The target is a TonB C-terminal domain-containing protein from a Planctomycetaceae bacterium, paired here with an 82-residue minibinder.

Target sequence: MKPYVGLTLLIVGTASLASAGESPAFKVIEVQQTGGFAGVNITYRITPDGEYTRKSRQGTVKGKLDAKQTKTLANAVTAINWEKLPAKLHDPNVADDFVYEMHFIIGEKTHRVTADGTVARKNAYLKPILMTLFKIQRMPVK

Starting binder sequence: MSSEELKKLKKEFRKVFRRVVREKTRRKIDEDKLEGSVETDFNEFMAAMKKEGKKVSASPEELKKTSELMEEYLNRTVPPDQ

The target's site spans strands (including I42, R54 and F98), loops (F37, A38, Q58 and D96) and helices (R121, F134, Q137 and R138). The binder faces it mainly with helix 2. Every structure and outcome here is a computer prediction of binding, not a measurement. Each design builds on the current lead, initially the starting binder.

## Design 1: L34I

Problem: What does L34I, in binder helix 2, do?

Solution: The score is essentially unchanged, and the current lead stays. Both side chains rest against target F37, so either greasy isomer seems adequate. Binder K51 loses its hydrogen bond to the backbone of target R57, at no evident cost.

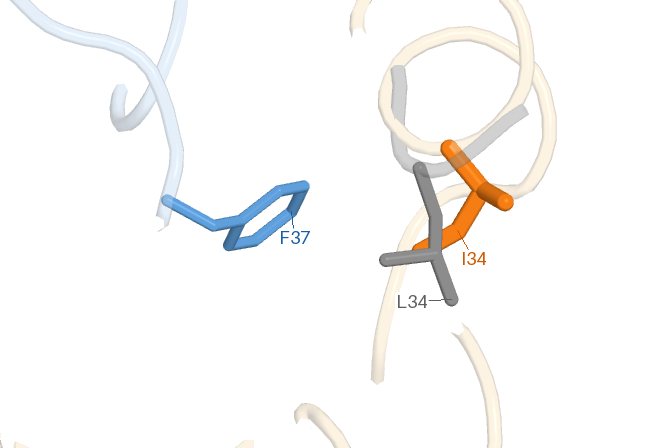
L34I beside target F37, with the old side chain gray, the new one orange and target residues blue. Throughout, dashed lines are the polar contacts of just the one model drawn; the text follows the consensus of the predictions, so the two can differ.

## Design 2: E44D

Problem: How does shortening a helix 2 acid with E44D fare?

Solution: Predicted affinity falls sharply, and the change is dropped. Binder E44 lies against target I42, forms a salt bridge with R54 and hydrogen-bonds to S56. The variant cannot be placed reliably. Aspartate keeps the charge, so reach probably matters.

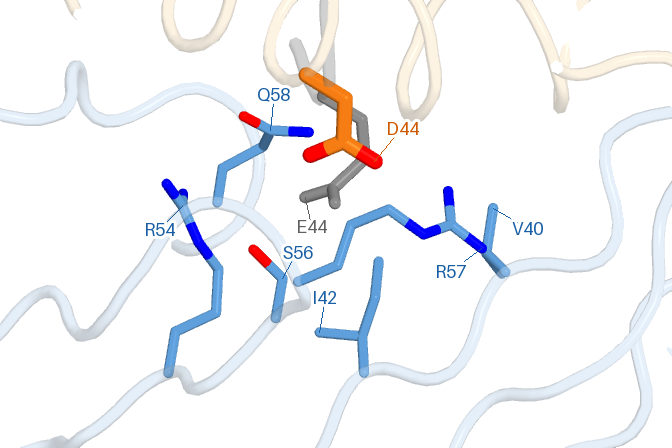
E44D with target I42, R54, S56 and Q58.

## Design 3: F17G and R27P

Problem: What follows from F17G in helix 1 and R27P in the next loop?

Solution: The design scores far below the current lead and is discarded. Binder F17 meets target F37, and binder R27 pairs with target D96. Glycine removes the ring and proline the charge. The new pose is uncertain, and either change could be responsible.

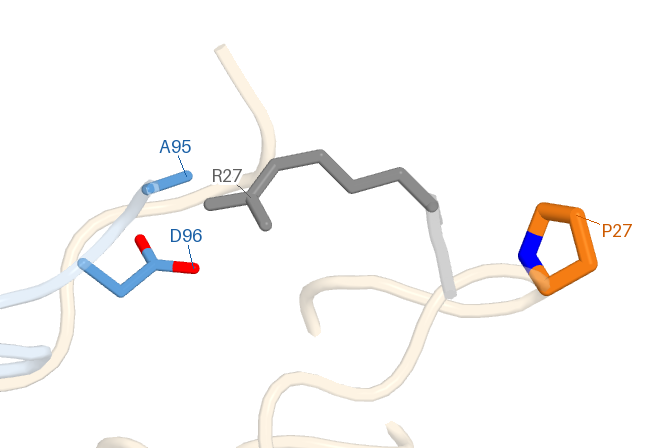
R27P near target A95 and D96, with the variant laid onto the earlier design's pose.

## Design 4: N43G and V78I

Problem: How do N43G in helix 2 and V78I in the tail loop compare?

Solution: Predicted affinity rises, making this the current lead. Binder N43 only grazes target R54, Q137 and R138, and glycine grazes just Q137. Binder I78 keeps valine's contact with target A38 and adds F37, plausibly burying more nonpolar surface. Binder D32 gains a salt bridge with target R121, while K33 and L34 leave target F37. Neither change can be credited alone.

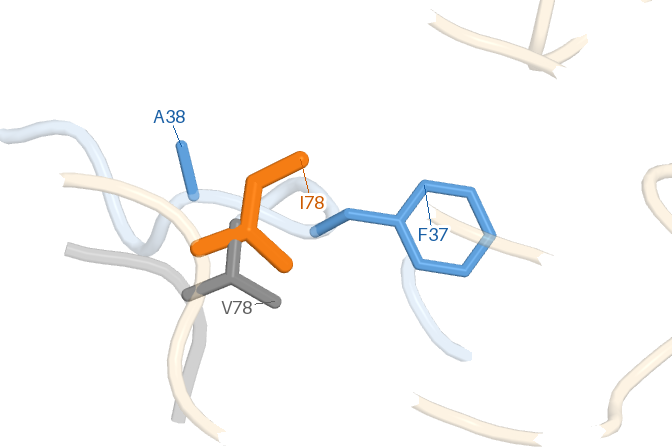
V78I beside target F37 and A38.

## Design 5: T77M and I78L

Problem: What about T77M in helix 3 with neighboring I78L?

Solution: This pair is far inferior by the score and is not kept. Binder T77 brushes target A38, and methionine adds only glancing contact with R57 and Q58. Binder L78 still meets target F37 and A38. Binder K50 loses a hydrogen bond to the backbone of target V141, but the contacts hardly explain so large a drop.

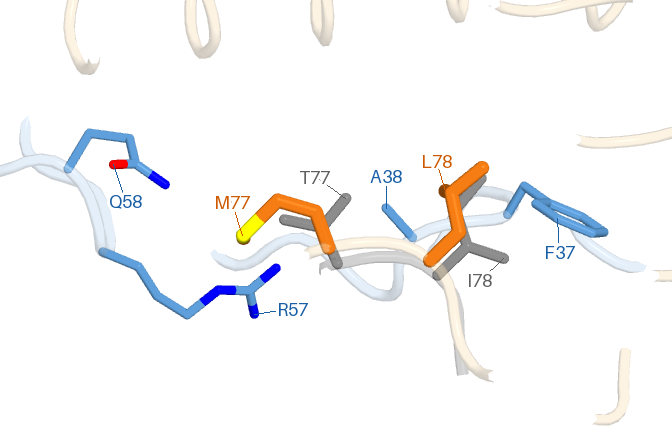
I78L and T77M with target F37, A38, R57 and Q58.

## Design 6: D41N

Problem: Does neutralizing a helix 2 acid with D41N matter?

Solution: The design scores below the current lead, so D41 stays. Both residues merely skim target A38, V40 and F98. Binder D32 loses its salt bridge with target R121, suggesting an indirect effect.

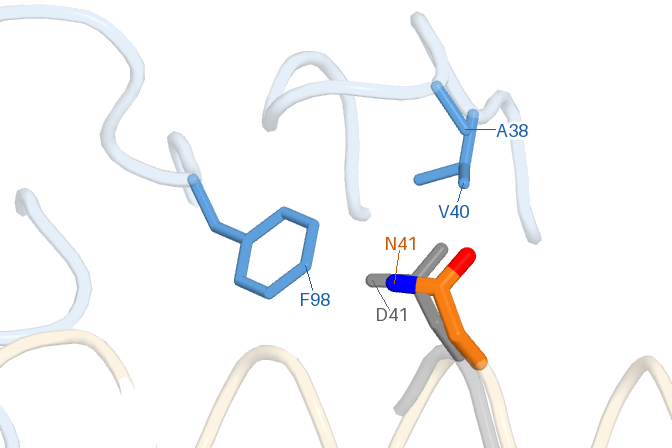
D41N near target A38, V40 and F98.

## Design 7: Y73F and T77L

Problem: What happens when Y73F and T77L make helix 3 more hydrophobic?

Solution: Predicted affinity falls steeply, and both are set aside. Binder Y73 and T77 have only slight contact with target Q58 and A38, respectively, yet the variant has no dependable pose. Their hydroxyls might support the binder's fold, though the contacts leave this open.

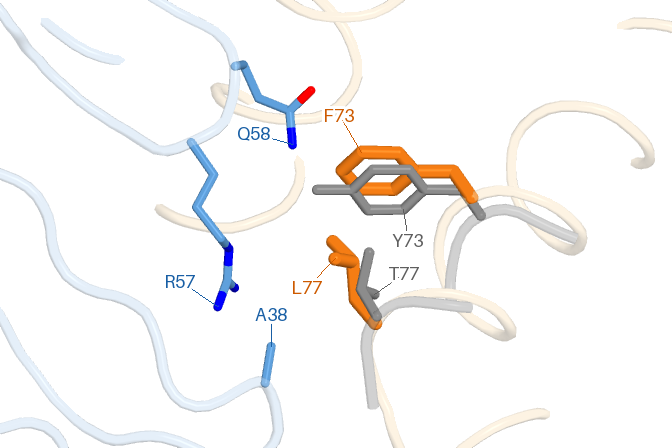
T77L and Y73F with target A38, R57 and Q58.

## Design 8: D32Q

Problem: What is the effect of D32Q, early in helix 2?

Solution: The score holds about level, and D32 remains. Binder D32 touches target T118 and forms salt bridges with R121 and K122. Glutamine keeps a backbone hydrogen bond to target R121 and hydrogen-bonds to K122, so a neutral polar group apparently suffices.

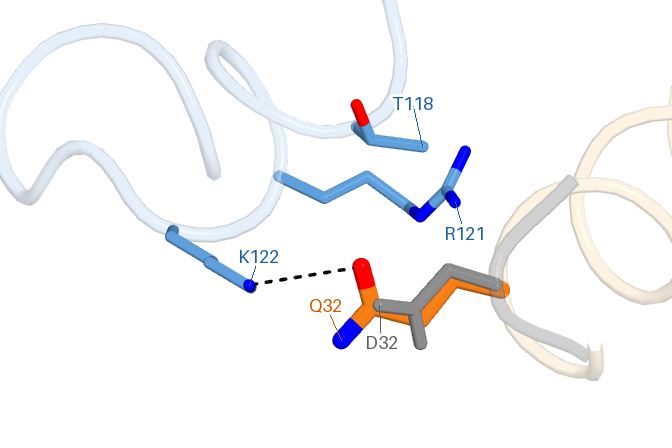
D32Q with target T118, R121 and K122.

## Design 9: I29V and T40A

Problem: How does trimming two side chains, with loop change I29V and helix 2 change T40A, turn out?

Solution: The result is inferior by the score and is left behind. Binder V29 retains isoleucine's contact with target F37. Binder T40 hydrogen-bonds to target Q33 and Q137 and sits against V40 and F98; alanine keeps only F98 and a backbone bond to Q137. The lost hydroxyl is a plausible cause, though it is not tested separately.

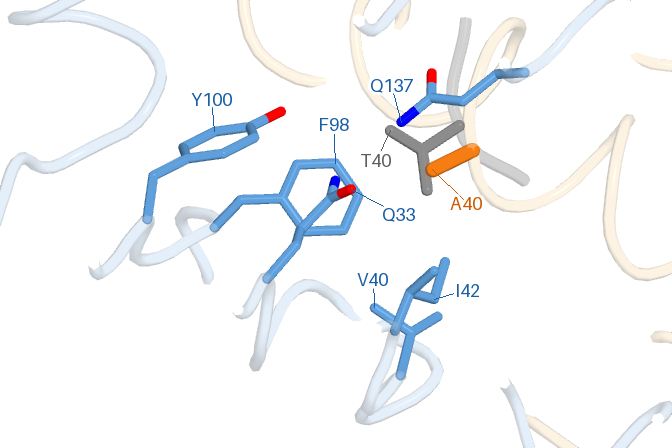
T40A with target Q33, V40, F98 and Q137.

## Design 10: K33E

Problem: What does reversing a helix 2 charge with K33E do?

Solution: Predicted affinity falls, so lysine stays. Binder K33 runs along target V94, A95 and D97 and hydrogen-bonds to the A95 backbone. Glutamate touches target F37 and V94 but loses that bond. An acid probably suits this loop poorly, given target D96 and D97.

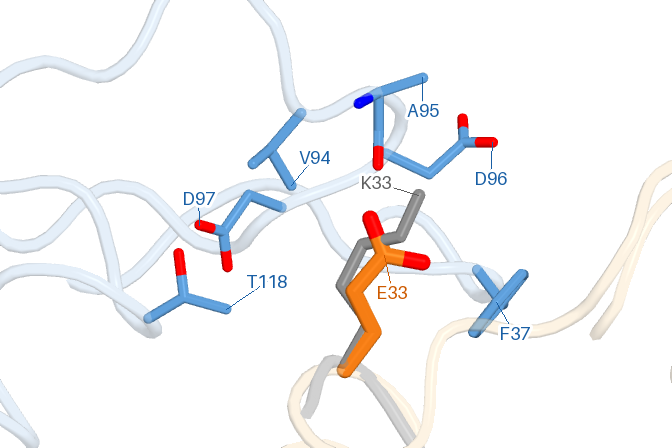
K33E with target F37, V94, A95, D96 and D97.

## Design 11: E39F and I78L

Problem: Where do E39F in helix 2 and I78L in the tail lead?

Solution: They score far below the current lead and are rejected. Binder E39 lies against target F134 and pairs with R138, a salt bridge phenylalanine cannot make. Binder I78 meets target F37 and A38. No trustworthy pose emerges, and since I78L also appears in design 5, E39F cannot take the blame alone.

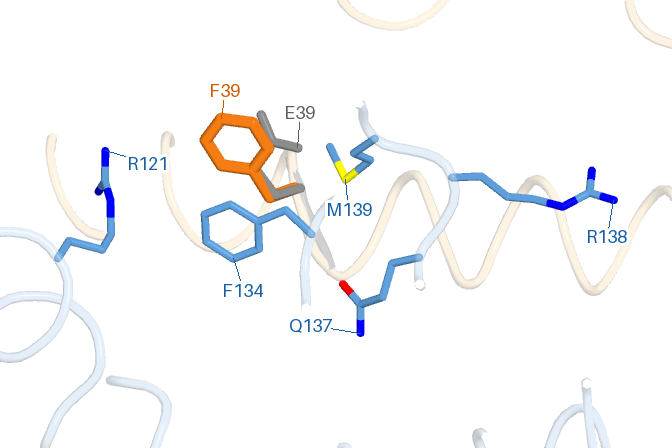
E39F with target R121, F134, Q137 and R138.

## Design 12: G36M

Problem: What comes of adding a side chain to helix 2 with G36M?

Solution: The design scores above the current lead and replaces it. Binder G36 scarcely reaches target F98 and R121, whereas methionine nestles among F98, Y100, G117, R121, L130 and F134. Its flexible, nonpolar chain likely fills a largely hydrophobic pocket, outweighing backbone hydrogen bonds lost at binder D32 and K50.

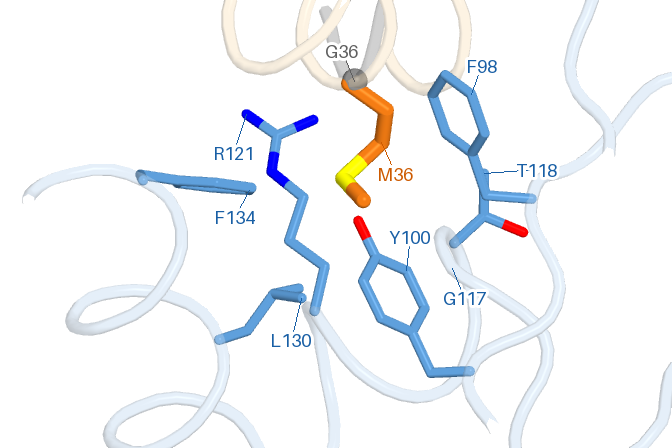
G36M among target F98, Y100, G117, R121, L130 and F134.

## Design 13: K33R and A47G

Problem: How do K33R and A47G, both in helix 2, perform?

Solution: Predicted affinity falls, and neither is carried forward. Binder R33 keeps lysine's bond to the target A95 backbone and adds contact with V94, D97 and T118. Binder G47 largely gives up alanine's contact with target Q58, and binder R27 loses its packing against target F37 and D96. Glycine may also loosen the helix, but the causes cannot be separated.

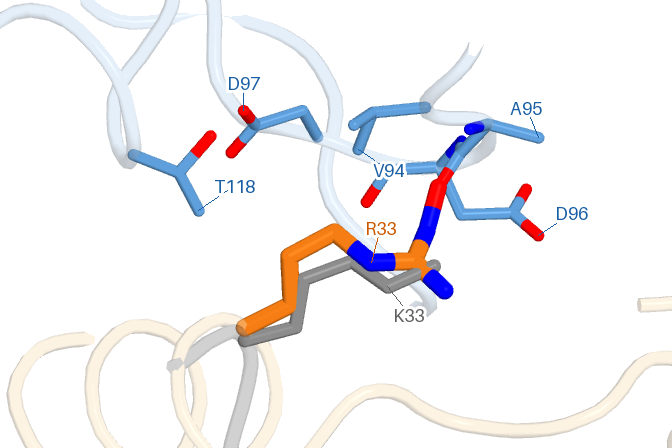
K33R with target V94, A95, D97 and T118.

## Design 14: I29Y and E44I

Problem: What results from I29Y in the loop with E44I in helix 2?

Solution: By the score, the design is far inferior and is abandoned. Binder Y29 still meets target F37. Binder I44 keeps glutamate's contact with target I42 and Q58 but forfeits the R54 salt bridge and hydrogen bonds to S56 and Q137. Alongside design 2, this points toward position 44, though I29Y may contribute.

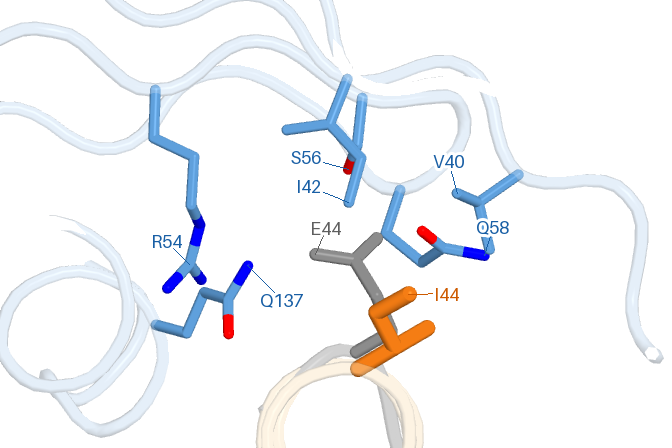
E44I with target I42, R54, S56, Q58 and Q137.

## Design 15: F17S and A48V

Problem: What do F17S in helix 1 and A48V in helix 2 bring?

Solution: A large fall in predicted affinity leaves the current lead in place. The new pose is unreliable. Serine removes the binder ring that meets target F37, while valine may crowd target Q58, which alanine already touches. Either could matter.

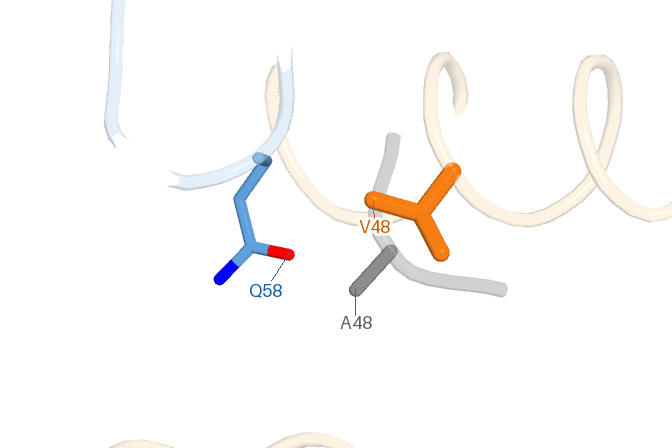
A48V beside target Q58.

## Design 16: G43D

Problem: How is an acid in mid-helix 2, G43D, received?

Solution: It scores far below the current lead, so glycine stays. Binder G43 only skirts target R54 and Q137; aspartate presses against Q137 without gaining a salt bridge. Binder K50 loses target V141 and K142, and binder R27 loses target F37. An unpaired charge in tight quarters may shift the binder.

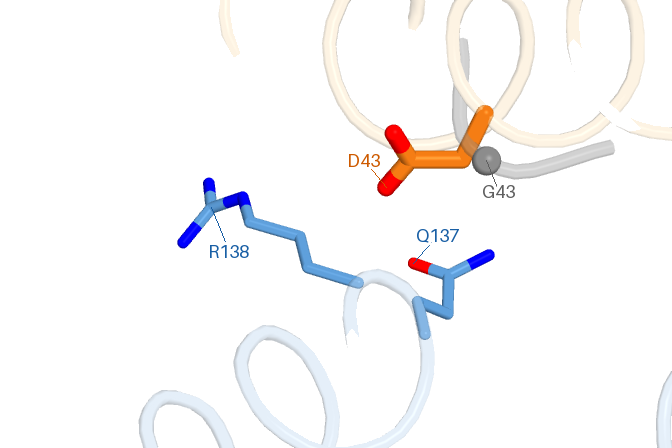
G43D near target Q137 and R138.

## Design 17: K33E and E39R

Problem: What if K33E and E39R swap charges along helix 2?

Solution: Predicted affinity falls heavily, and the swap is dropped. Binder E33 loses the bond to the target A95 backbone and approaches acidic D96. Binder R39 still touches target F134 but trades the R138 salt bridge for a place near positive R121. Repulsion at both positions is a reasonable inference.

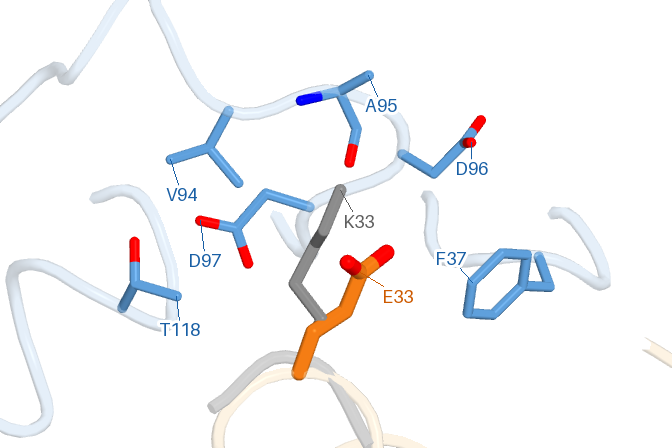
K33E with target F37, A95, D96 and D97.

## Design 18: K50A

Problem: What does K50A, late in helix 2, change?

Solution: The score is about the same, and lysine is retained. Binder K50 contacts target V141 and K142, while alanine keeps only V141. The long side chain seems dispensable.

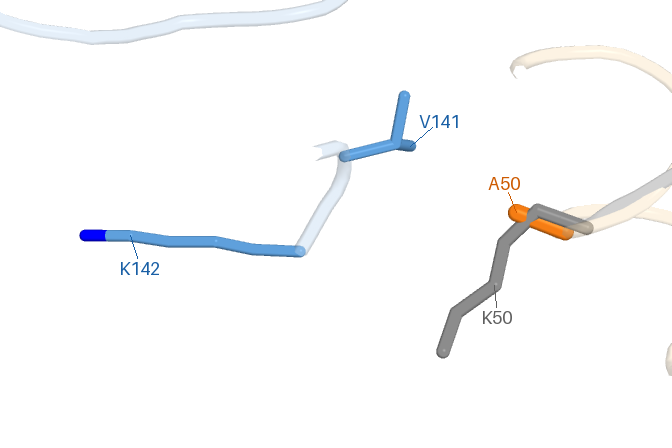
K50A beside target V141 and K142.

## What the predictions favor

The best overall is design 12, carrying N43G, V78I and G36M. It scores far above the starting binder, with a confidently predicted interface.

Final binder sequence: MSSEELKKLKKEFRKVFRRVVREKTRRKIDEDKLEMSVETDFGEFMAAMKKEGKKVSASPEELKKTSELMEEYLNRTIPPDQ

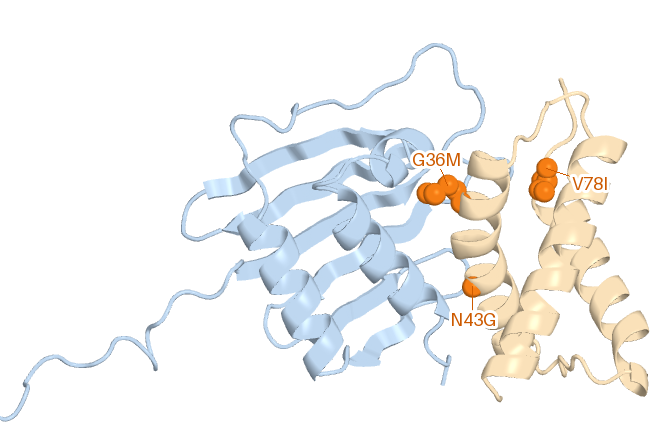
The final complex, with the target pale blue, the binder pale orange and side chains that differ from the start as orange spheres.

The predictions favor a flexible hydrophobic residue, methionine, at binder position 36, in the pocket lined by target F98, Y100, L130 and F134. Binder position 44 wants glutamate's length and charge for target R54, S56 and Q137. Position 33 favors lysine beside the target's acidic loop, position 41 aspartate, and position 43 glycine over aspartate.

Evidence from paired changes, which is less certain, supports binder F17 and I78 around target F37, E39 opposite target R138, T40 near target Q33, and alanines 47 and 48 against target Q58. Binder positions 32, 34 and 50 tolerate the substitutions tried. The predictions argue against shortening E44, placing like charges face to face, and replacing binder T77 with a larger hydrophobic residue, although that last change is never tested alone.